# A minibinder against methylmalonyl-CoA epimerase

The target is methylmalonyl-CoA epimerase from unclassified Gammaproteobacteria.

Target sequence: MKPSFPGVFQYAYFVDNIEQAATQFSTLLGAGPFFVAKHHKTEQFWYRNEPIEADVSYAFAYAGDAQIQLIEQHDETPSIYRDMFAPGTFGLHHVARLVEDYASAKGELSSAGFELACELHADGVWAAYFDTRSAIHCYTEVHSISDNILATFDRWRTANRDFEPGQSALFGTSRSN

Starting binder: MREKIKRLIEKFREQVRMIRDEGVHIDFYAINNFFFDIQDEILALGDSELLEQLNEAYRDYLEALR

Structure prediction before any mutation:
């Protein structure tokens, strides 16, 4: 059976601390466990057509069929997160689509008049972030596909199916058993 | 079979050492999938000692990311 990714697959939140946020999302929404990419290294990272070296960590978990992403920025580098959130504020930053034709999906958002605010290449995939705040009050990400990422998402979804209240929200930090 | 799994755990630990000691970037999705592939082998055997060894290696991976 092939996985289906119709429409939005991910809801991404800008947070002040991934560990604390993971606990909150676990408690309130049953999201977890969260898989962490601390100080994520990218091959290419552009913010408004300028290369940047923003120090960002991510964490990913499922809550049923919905993927939750947590985003923590460790530095003051300009970014799409800093564009949306004043110092000390946090919240839902973007929704994401998983697309087979990356160039076409980008073109559709550009043709609709939305600005490409950020683009990155890392871990065999591309992601482009369009400033759709005027229309839907958050950014829209289009995310390319790889076999590794599809396999990973299936594993994370399965991990949520087995996830129980009271377990550590971050994957790999709980005591075994 | 058990020796195969021990070799896989050691290969995972080698990747962790490359990250920690040399700053080598390893594909986030690939290393996590490798962990789960090893876990599947261990669960098929029902070997709790090997599972703890793998989990310990994953904790080391998380520490290497700091």
């Amino acid at each position: 059976m092939k996985p289906s990714f119709p429409g939005v697959f991910q809801y991404a939140y800008f947070v002040d601390n991934i560990e604390q946020a993971a606990t909150q999302f676990s408690t309130l929404l049953g999201a977890g466990p969260f898989f962490v990419a601390k100080h994520h290294k990218t091959e290419q990272f552009w913010y408004r057509n300028e290369p940047i070296e923003a120090d960002v960590s991510y964490a990913f978990a499922y809550a049923g069929d919905a993927q939750i992403q947590l985003i923590e920025q460790h530095d003051e580098t300009p970014s799409i997160y800093r564009d949306m959130f004043a110092p000390g504020t946090f919240g839902l930053h973007h929704v994401a689509r998983l697309v087979e034709d990356y160039a076409s999906a980008k073109g559709e958002l550009s043709s609709a008049g939305f600005e490409l605010a950020c683009e990155l290449h890392a871990d065999g995939v591309w992601a482009a972030y369009f400033d759709t705040r005027s229309a839907i009050h958050c950014y829209t990400e289009v995310h390319s596909i790889s076999d590794n990422i599809l396999a990973t998402f299936d594993r994370w979804r399965t991990a949520n199916r087995d996830f129980e209240p009271g377990q550590s929200a971050l994957f790999g930090t709980s005591r075994s058993n | 079979m058990r020796e195969k799994i021990k070799r896989l755990i050691e290969k995972f630990r080698e990747q962790v050492r490359m990250i920690r000691d040399e700053g080598v970037h390893i594909d986030f999705y690939a290393i996590n999938n490798f962990f789960f592939d090893i876990q599947d082998e261990i669960l098929a055997l029902g070997d709790s000692e090997l599972l703890e060894q793998l989990n310990e290696a994953y904790r080391d991976y998380l520490e290497a990311l700091r």

Every structure and every effect on binding described here comes from computational prediction, not from measurement.

## Binder position 28 and the preceding loop

The first candidate, Phe28Met in the binder's helix 2, is predicted to be damaging. Phenylalanine lies against the target's strand residues Phe35, Val36, Ala37 and Phe60, and its helical Trp156. Methionine loses target Phe35 and Val36, along with the backbone hydrogen bond to target Asp123. A flexible chain probably fills this hydrophobic site less well than a flat ring.

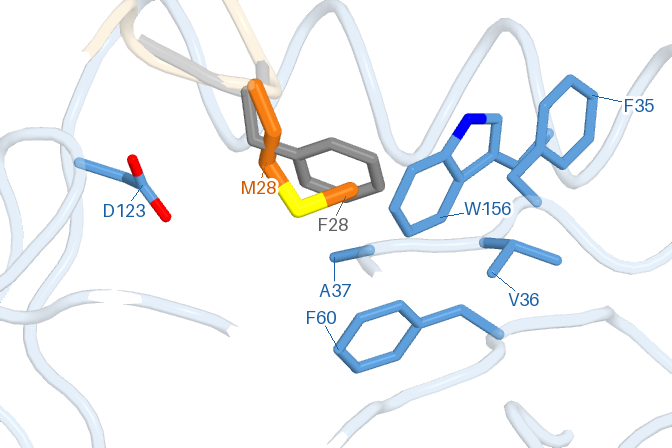
Phe28Met, with the old side chain in gray, the new one in orange, and target residues including Phe35, Val36, Phe60 and Trp156 in blue. Dashes in these pictures mark polar contacts in a single prediction; the description keeps to bonds found in a majority of the models.

Asp27Asn, in the loop before helix 2, is predicted to be advantageous. The aspartate sits close to target Asp123, one negative charge beside another. Asparagine keeps the shape, drops the charge and hydrogen-bonds to that residue's backbone, plausibly turning repulsion into attraction. This candidate becomes the incumbent, the design that subsequent edits build on and are compared with.

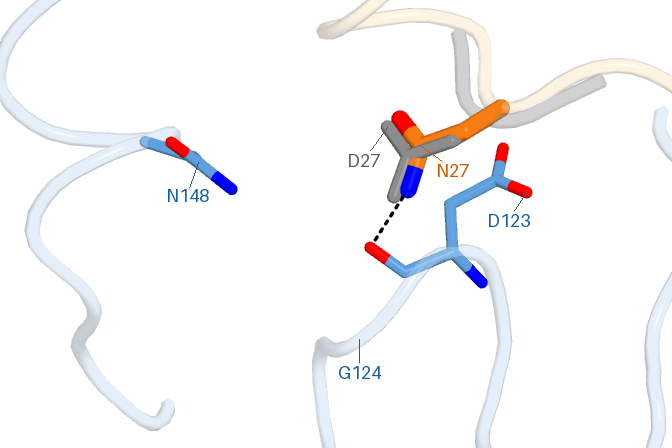
Asp27Asn beside target Asp123, Gly124 and Asn148.

Phe28Tyr is predicted to be tolerated, leaving the incumbent in place. Tyrosine retains target Val36, Ala37 and Trp156 and adds a hydrogen bond to the Val36 backbone, but gives up target Phe35 and Phe60. The polar gain may roughly offset the lost packing.

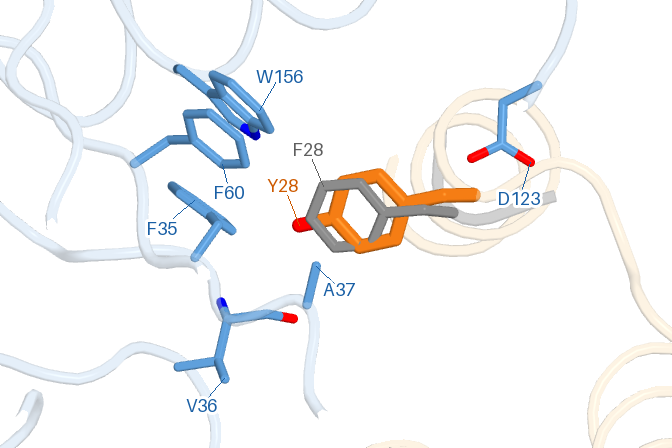
Phe28Tyr among target Phe35, Val36, Ala37, Phe60 and Trp156.

With Phe28Trp, the prediction is severely damaging. Like methionine, tryptophan misses target Phe35 and Val36. Farther off, binder Asn33 stops packing against target Thr152, and binder Arg66 loses a backbone hydrogen bond to target His39. The double ring seems too bulky to fit without shifting the binder.

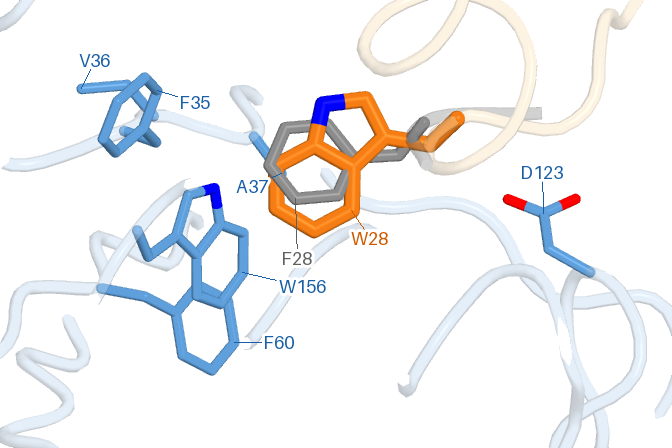
Tryptophan replacing binder Phe28, near target Ala37, Phe60 and Trp156.

## Helix 3

Tyr58Ala is predicted to be damaging. This helix 3 tyrosine covers Phe171 and Gly172 in a loop near the target's C-terminus, whereas alanine reaches only Phe171, and binder Phe36 loses its own hold on that ring. New hydrogen bonds from binder Asn32 and Phe36 to target Trp156 and Arg155, respectively, apparently cannot make up for the thinner aromatic cluster.

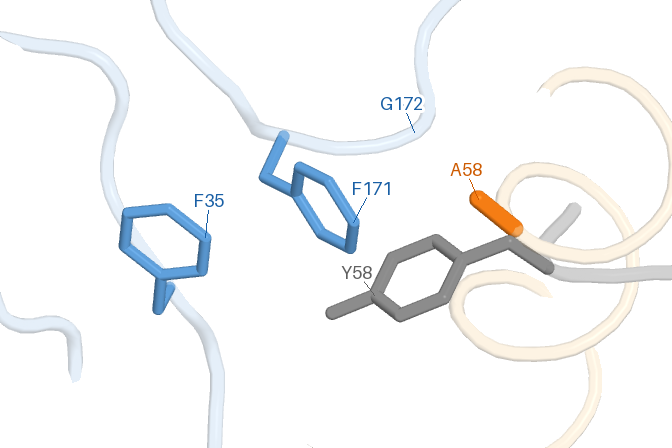
Tyr58Ala with target Phe35, Phe171 and Gly172.

Near the end of the same helix, Leu65Gln is predicted to be advantageous. Leucine simply rests against target Lys38. Glutamine preserves that contact and hydrogen-bonds to the backbone of target Val36 and Lys38. An amide likely suits this spot because it can satisfy exposed main-chain groups where a strand runs into a loop. Gln65 joins Asn27 in the incumbent.

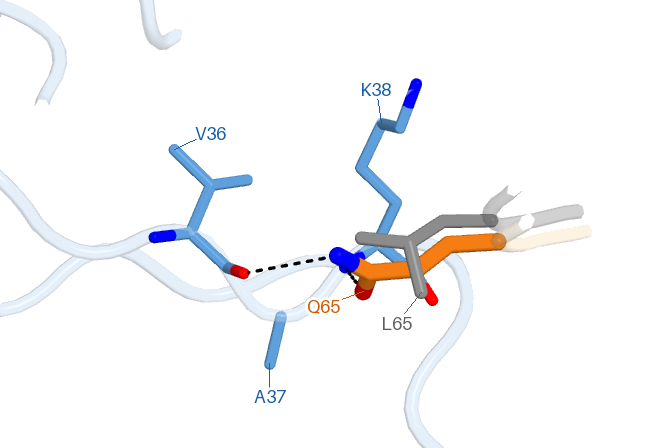
Leu65Gln alongside target Val36, Ala37 and Lys38.

## Around the start of helix 2

Phe28Thr is predicted to be strongly damaging. Threonine hydrogen-bonds to target Asp123 but makes none of the ring's hydrophobic contacts, and binder His25 slips off target Lys41. An extra polar bond seems a poor exchange for a vacated hydrophobic site.

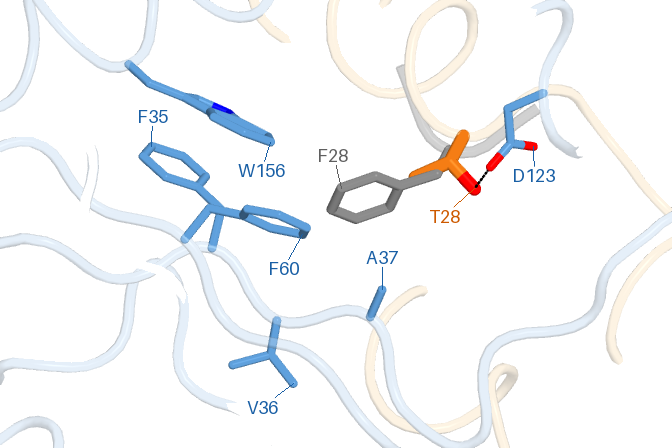
Phe28Thr with target Asp123, Phe35, Phe60 and Trp156.

In the preceding loop, Ile26Thr is predicted to be tolerated. Either side chain only grazes target Asp123, so there is probably little to lose. A hydrogen bond appears between binder Asn32 and target Trp156 without a clear benefit, and the incumbent stands.

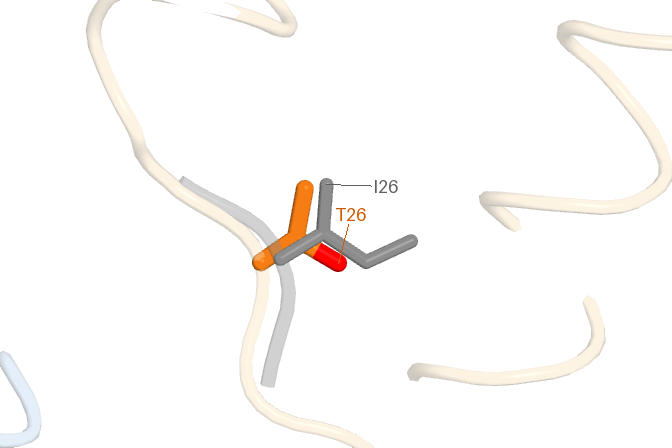
Ile26Thr, with no target residue near enough to be drawn.

The next candidate combines Met18Lys, Asn27Asp, Ile31Phe and Asn32Leu, and is predicted to be damaging. Positions 18, in helix 1, and 31, in helix 2, have no lasting contact with the target before or after. Leu32 gains packing against target Phe35 and Trp156, while binder Phe36 loses target Phe171. Asp27 forfeits its hydrogen bond and restores the negative charge beside target Asp123. Given the earlier single edit, that reversal is a reasonable suspect, though this combination cannot isolate it.

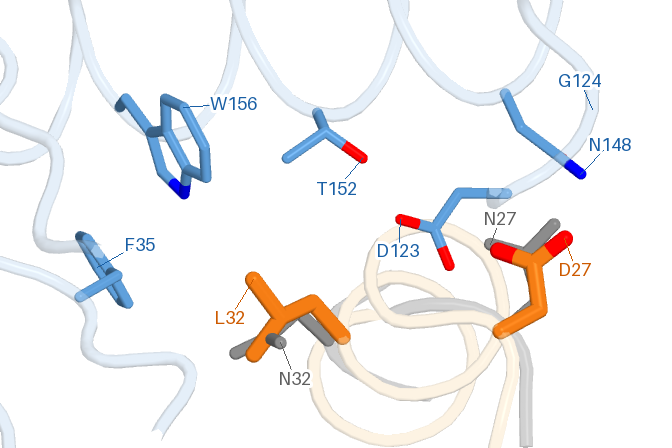
Asn27Asp and Asn32Leu with target Phe35, Asp123, Thr152 and Trp156.

## The face formed by helices 2 and 3

Together, Phe35Trp, Phe36Glu, Tyr58Gln and Arg59Ser are predicted to be severely damaging. In the incumbent, binder Phe35 and Phe36 in helix 2 and Tyr58 in helix 3 converge on target Phe171. Phe36 also meets target Phe35 and Arg155, and Arg59 hydrogen-bonds to the backbone of target Ser174. The candidate has no reliable modelled placement, so its new contacts cannot be read. Putting polar side chains into the aromatic cluster may be responsible, but no single edit can be blamed.

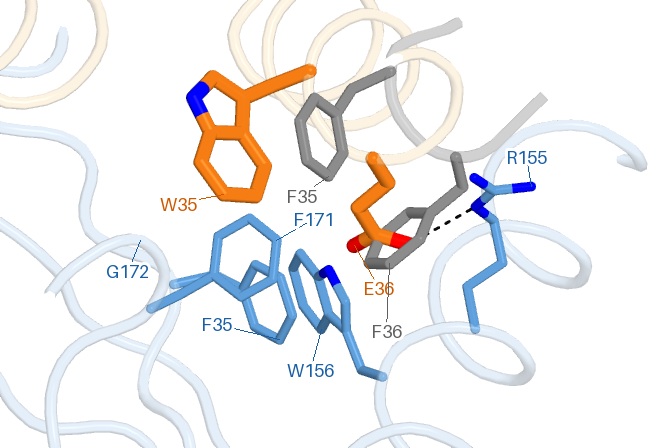
Phe36Glu and Phe35Trp near target Phe35, Arg155 and Phe171.

Another combination, Gln15Leu, Ile31Met, Asn32Ile and Arg66Asn, is predicted to be advantageous. Positions 15, in helix 1, and 31 stay clear of the target, and the terminal residue 66 only brushes target Lys38 and His39 in either form. Asn32 had scarcely reached target Phe35, whereas Ile32 settles against target Thr152. That nonpolar contact could help, as could changes within the binder's fold, but the credit belongs to the set. All four edits pass into the incumbent.

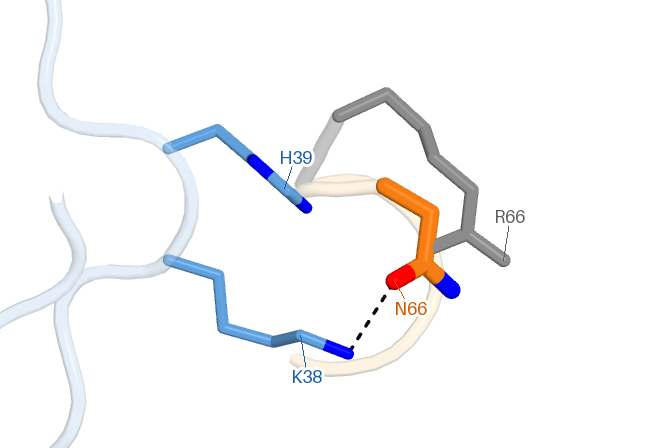
Arg66Asn next to target Lys38 and His39.

Tyr29His, early in helix 2, is predicted to be damaging. Tyrosine spans target Asp123 and the helical residues Asn148, Ile149, Thr152 and Trp156. Histidine keeps most of these and hydrogen-bonds to Thr152, but loses Asn148. Binder His25 and Asn27 also lose their hydrogen bonds to target Asp123, suggesting that the larger ring helps hold the neighbouring loop in position.

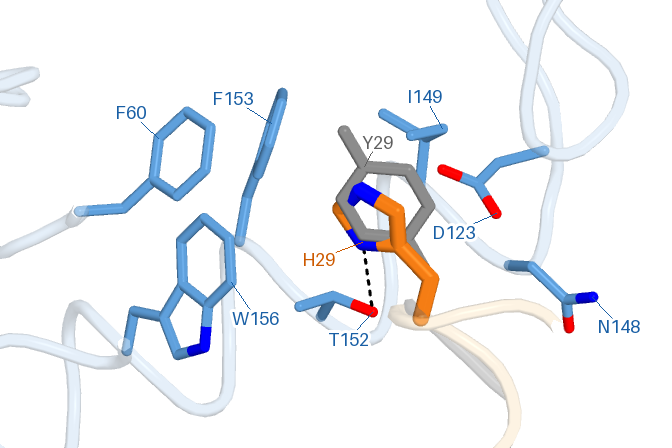
Tyr29His among target Asp123, Asn148, Ile149, Thr152 and Trp156.

Glu52His, in helix 3, is predicted to be tolerated. Neither residue engages the target persistently, which likely explains why removing the charge matters so little. The edit is not carried forward.

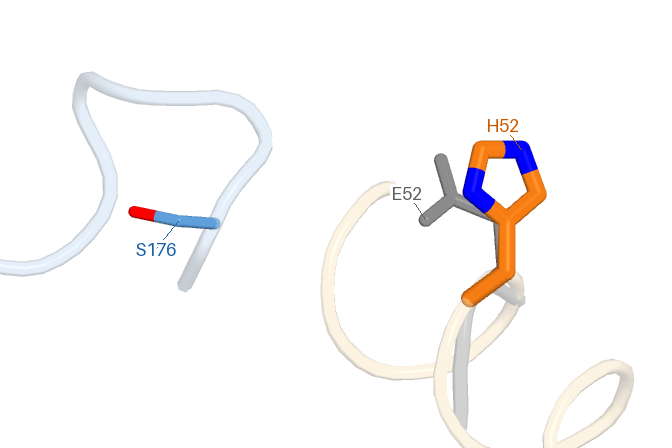
Glu52His with target Ser176.

For Phe35Gly, Phe36Trp, Gln65Ile and Asn66Trp together, the prediction is severely damaging. The edits remove one ring that meets target Phe171, enlarge another, take away the amide that bonds to the backbone of target Val36 and Lys38, and add bulk at the binder's tip. Glycine also tends to destabilize helices. No dependable binding arrangement emerges, so these remain possible causes that cannot be separated.

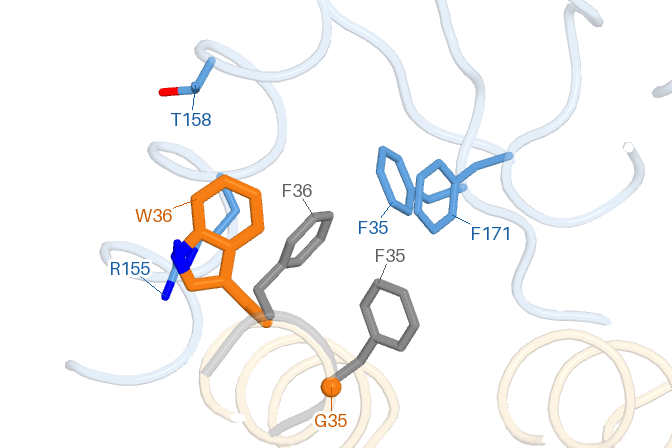
Phe36Trp and Phe35Gly, laid onto the incumbent's pose, with target Phe35, Arg155, Thr158 and Phe171.

Glu52Ala is predicted to be tolerated and leaves the incumbent unchanged. Alanine, like glutamate and histidine, makes no sustained target contact here, so the interface seems indifferent to this helix 3 position.

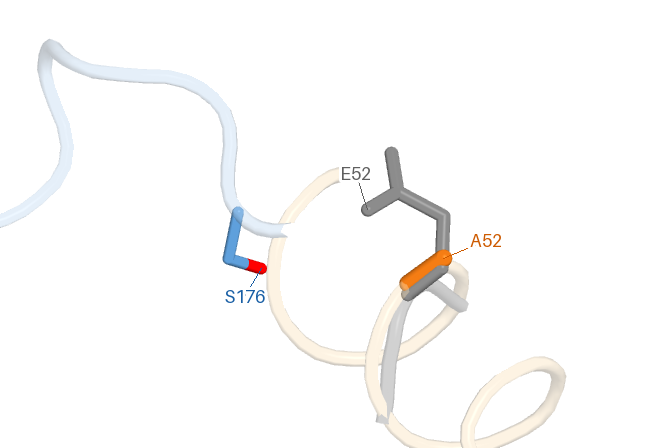
Glu52Ala with target Ser176.

The candidate carrying Phe28Asn, Phe36Leu, Arg59Asp and Asn66Ala is predicted to be heavily damaging. In principle, Asp59 could relieve the like-charge pairing of the incumbent's Arg59 with target Arg175, and residue 66 has little contact to lose. But the rings at 28 and 36 both disappear, and the binder has no trustworthy placement. A small polar residue at 28 recalls the threonine result, although its share of the loss is unknown.

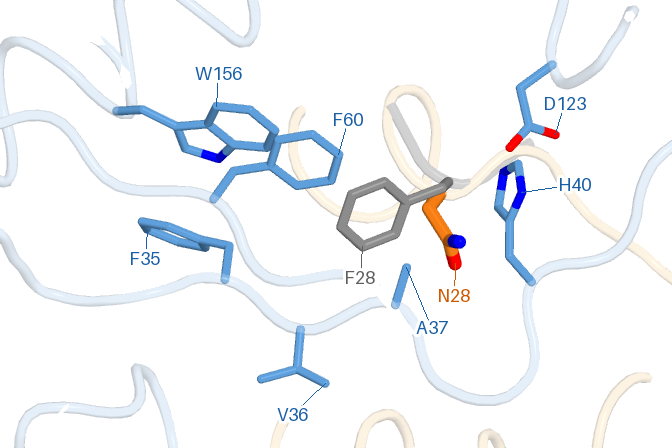
Phe28Asn, laid onto the incumbent's pose, among target Phe35, Val36, Ala37, Phe60 and Trp156.

## Helix 1 and the first turn of helix 2

Met18Leu is predicted to be tolerated. It exchanges similar hydrophobic side chains in helix 1, neither in steady contact with the target. The incumbent keeps methionine.

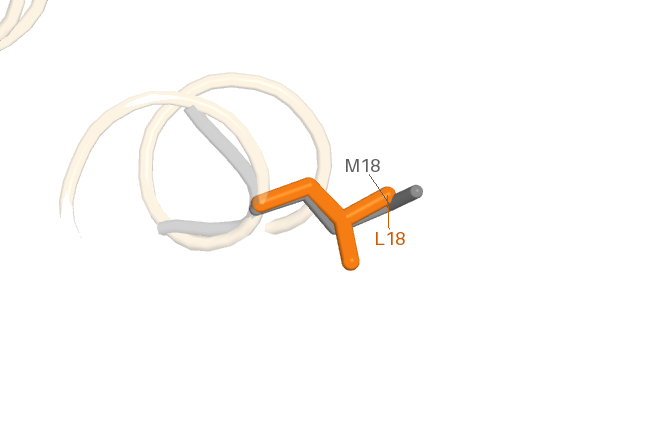
Met18Leu, with no target residue within drawing range.

Ala30Pro is predicted to be severely damaging. The alanine, early in helix 2, hardly reaches target Asn148, while proline presses against target Asp123. Binder Asn27 finds new hydrogen bonds to target Glu43 and Asp123, but the original bonds from binder His25, Asn27 and Phe28 to Asp123 are all lost. Proline's rigid ring and missing amide hydrogen probably distort the junction of loop and helix.

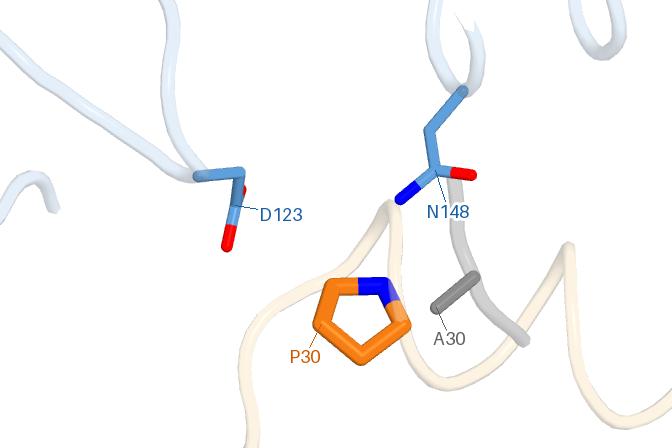
Ala30Pro beside target Asp123 and Asn148.

## The whole interface

The best design overall carries Gln15Leu, Asp27Asn, Ile31Met, Asn32Ile, Leu65Gln and Arg66Asn. Its interface is confidently modelled, and it is predicted to bind far better than the starting design.

Final binder: MREKIKRLIEKFRELVRMIRDEGVHINFYAMINFFFDIQDEILALGDSELLEQLNEAYRDYLEAQN

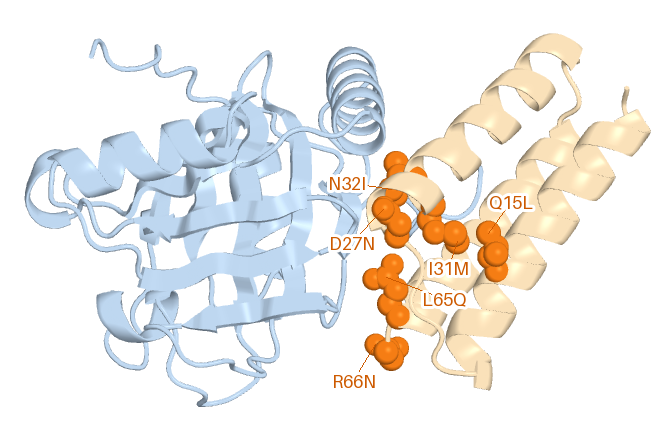
The final complex, with the target in pale blue, the binder in pale orange, and side chains that differ from the start as orange spheres.

The predictions favor an aromatic centre with polar edges. Binder position 28 wants a six-membered ring, phenylalanine or tyrosine, in the site lined by target Val36, Ala37 and Trp156. Position 29 prefers tyrosine to histidine against the target's helix. Binder Phe35, Phe36 and Tyr58 gather around target Phe171, though only Tyr58 is tested alone.

At the edges, the predictions favor neutral amides that reach the target's backbone: Asn27 at Asp123, and Gln65 at Val36 and Lys38. The modelled interface also includes salt bridges from binder Asp37 and Asp40 to target Arg155, and hydrogen bonds from binder His25 to target Asp123 and from binder Asn33 to target Asn148 and Thr152, none of them probed by an edit. Ile32 is supported only as part of a combination, while positions 18, 26 and 52 accept the single edits tried.

The predictions argue against a negative charge at 27, a small, flexible or oversized side chain at 28, proline at 30, and stripping rings from the cluster around target Phe171.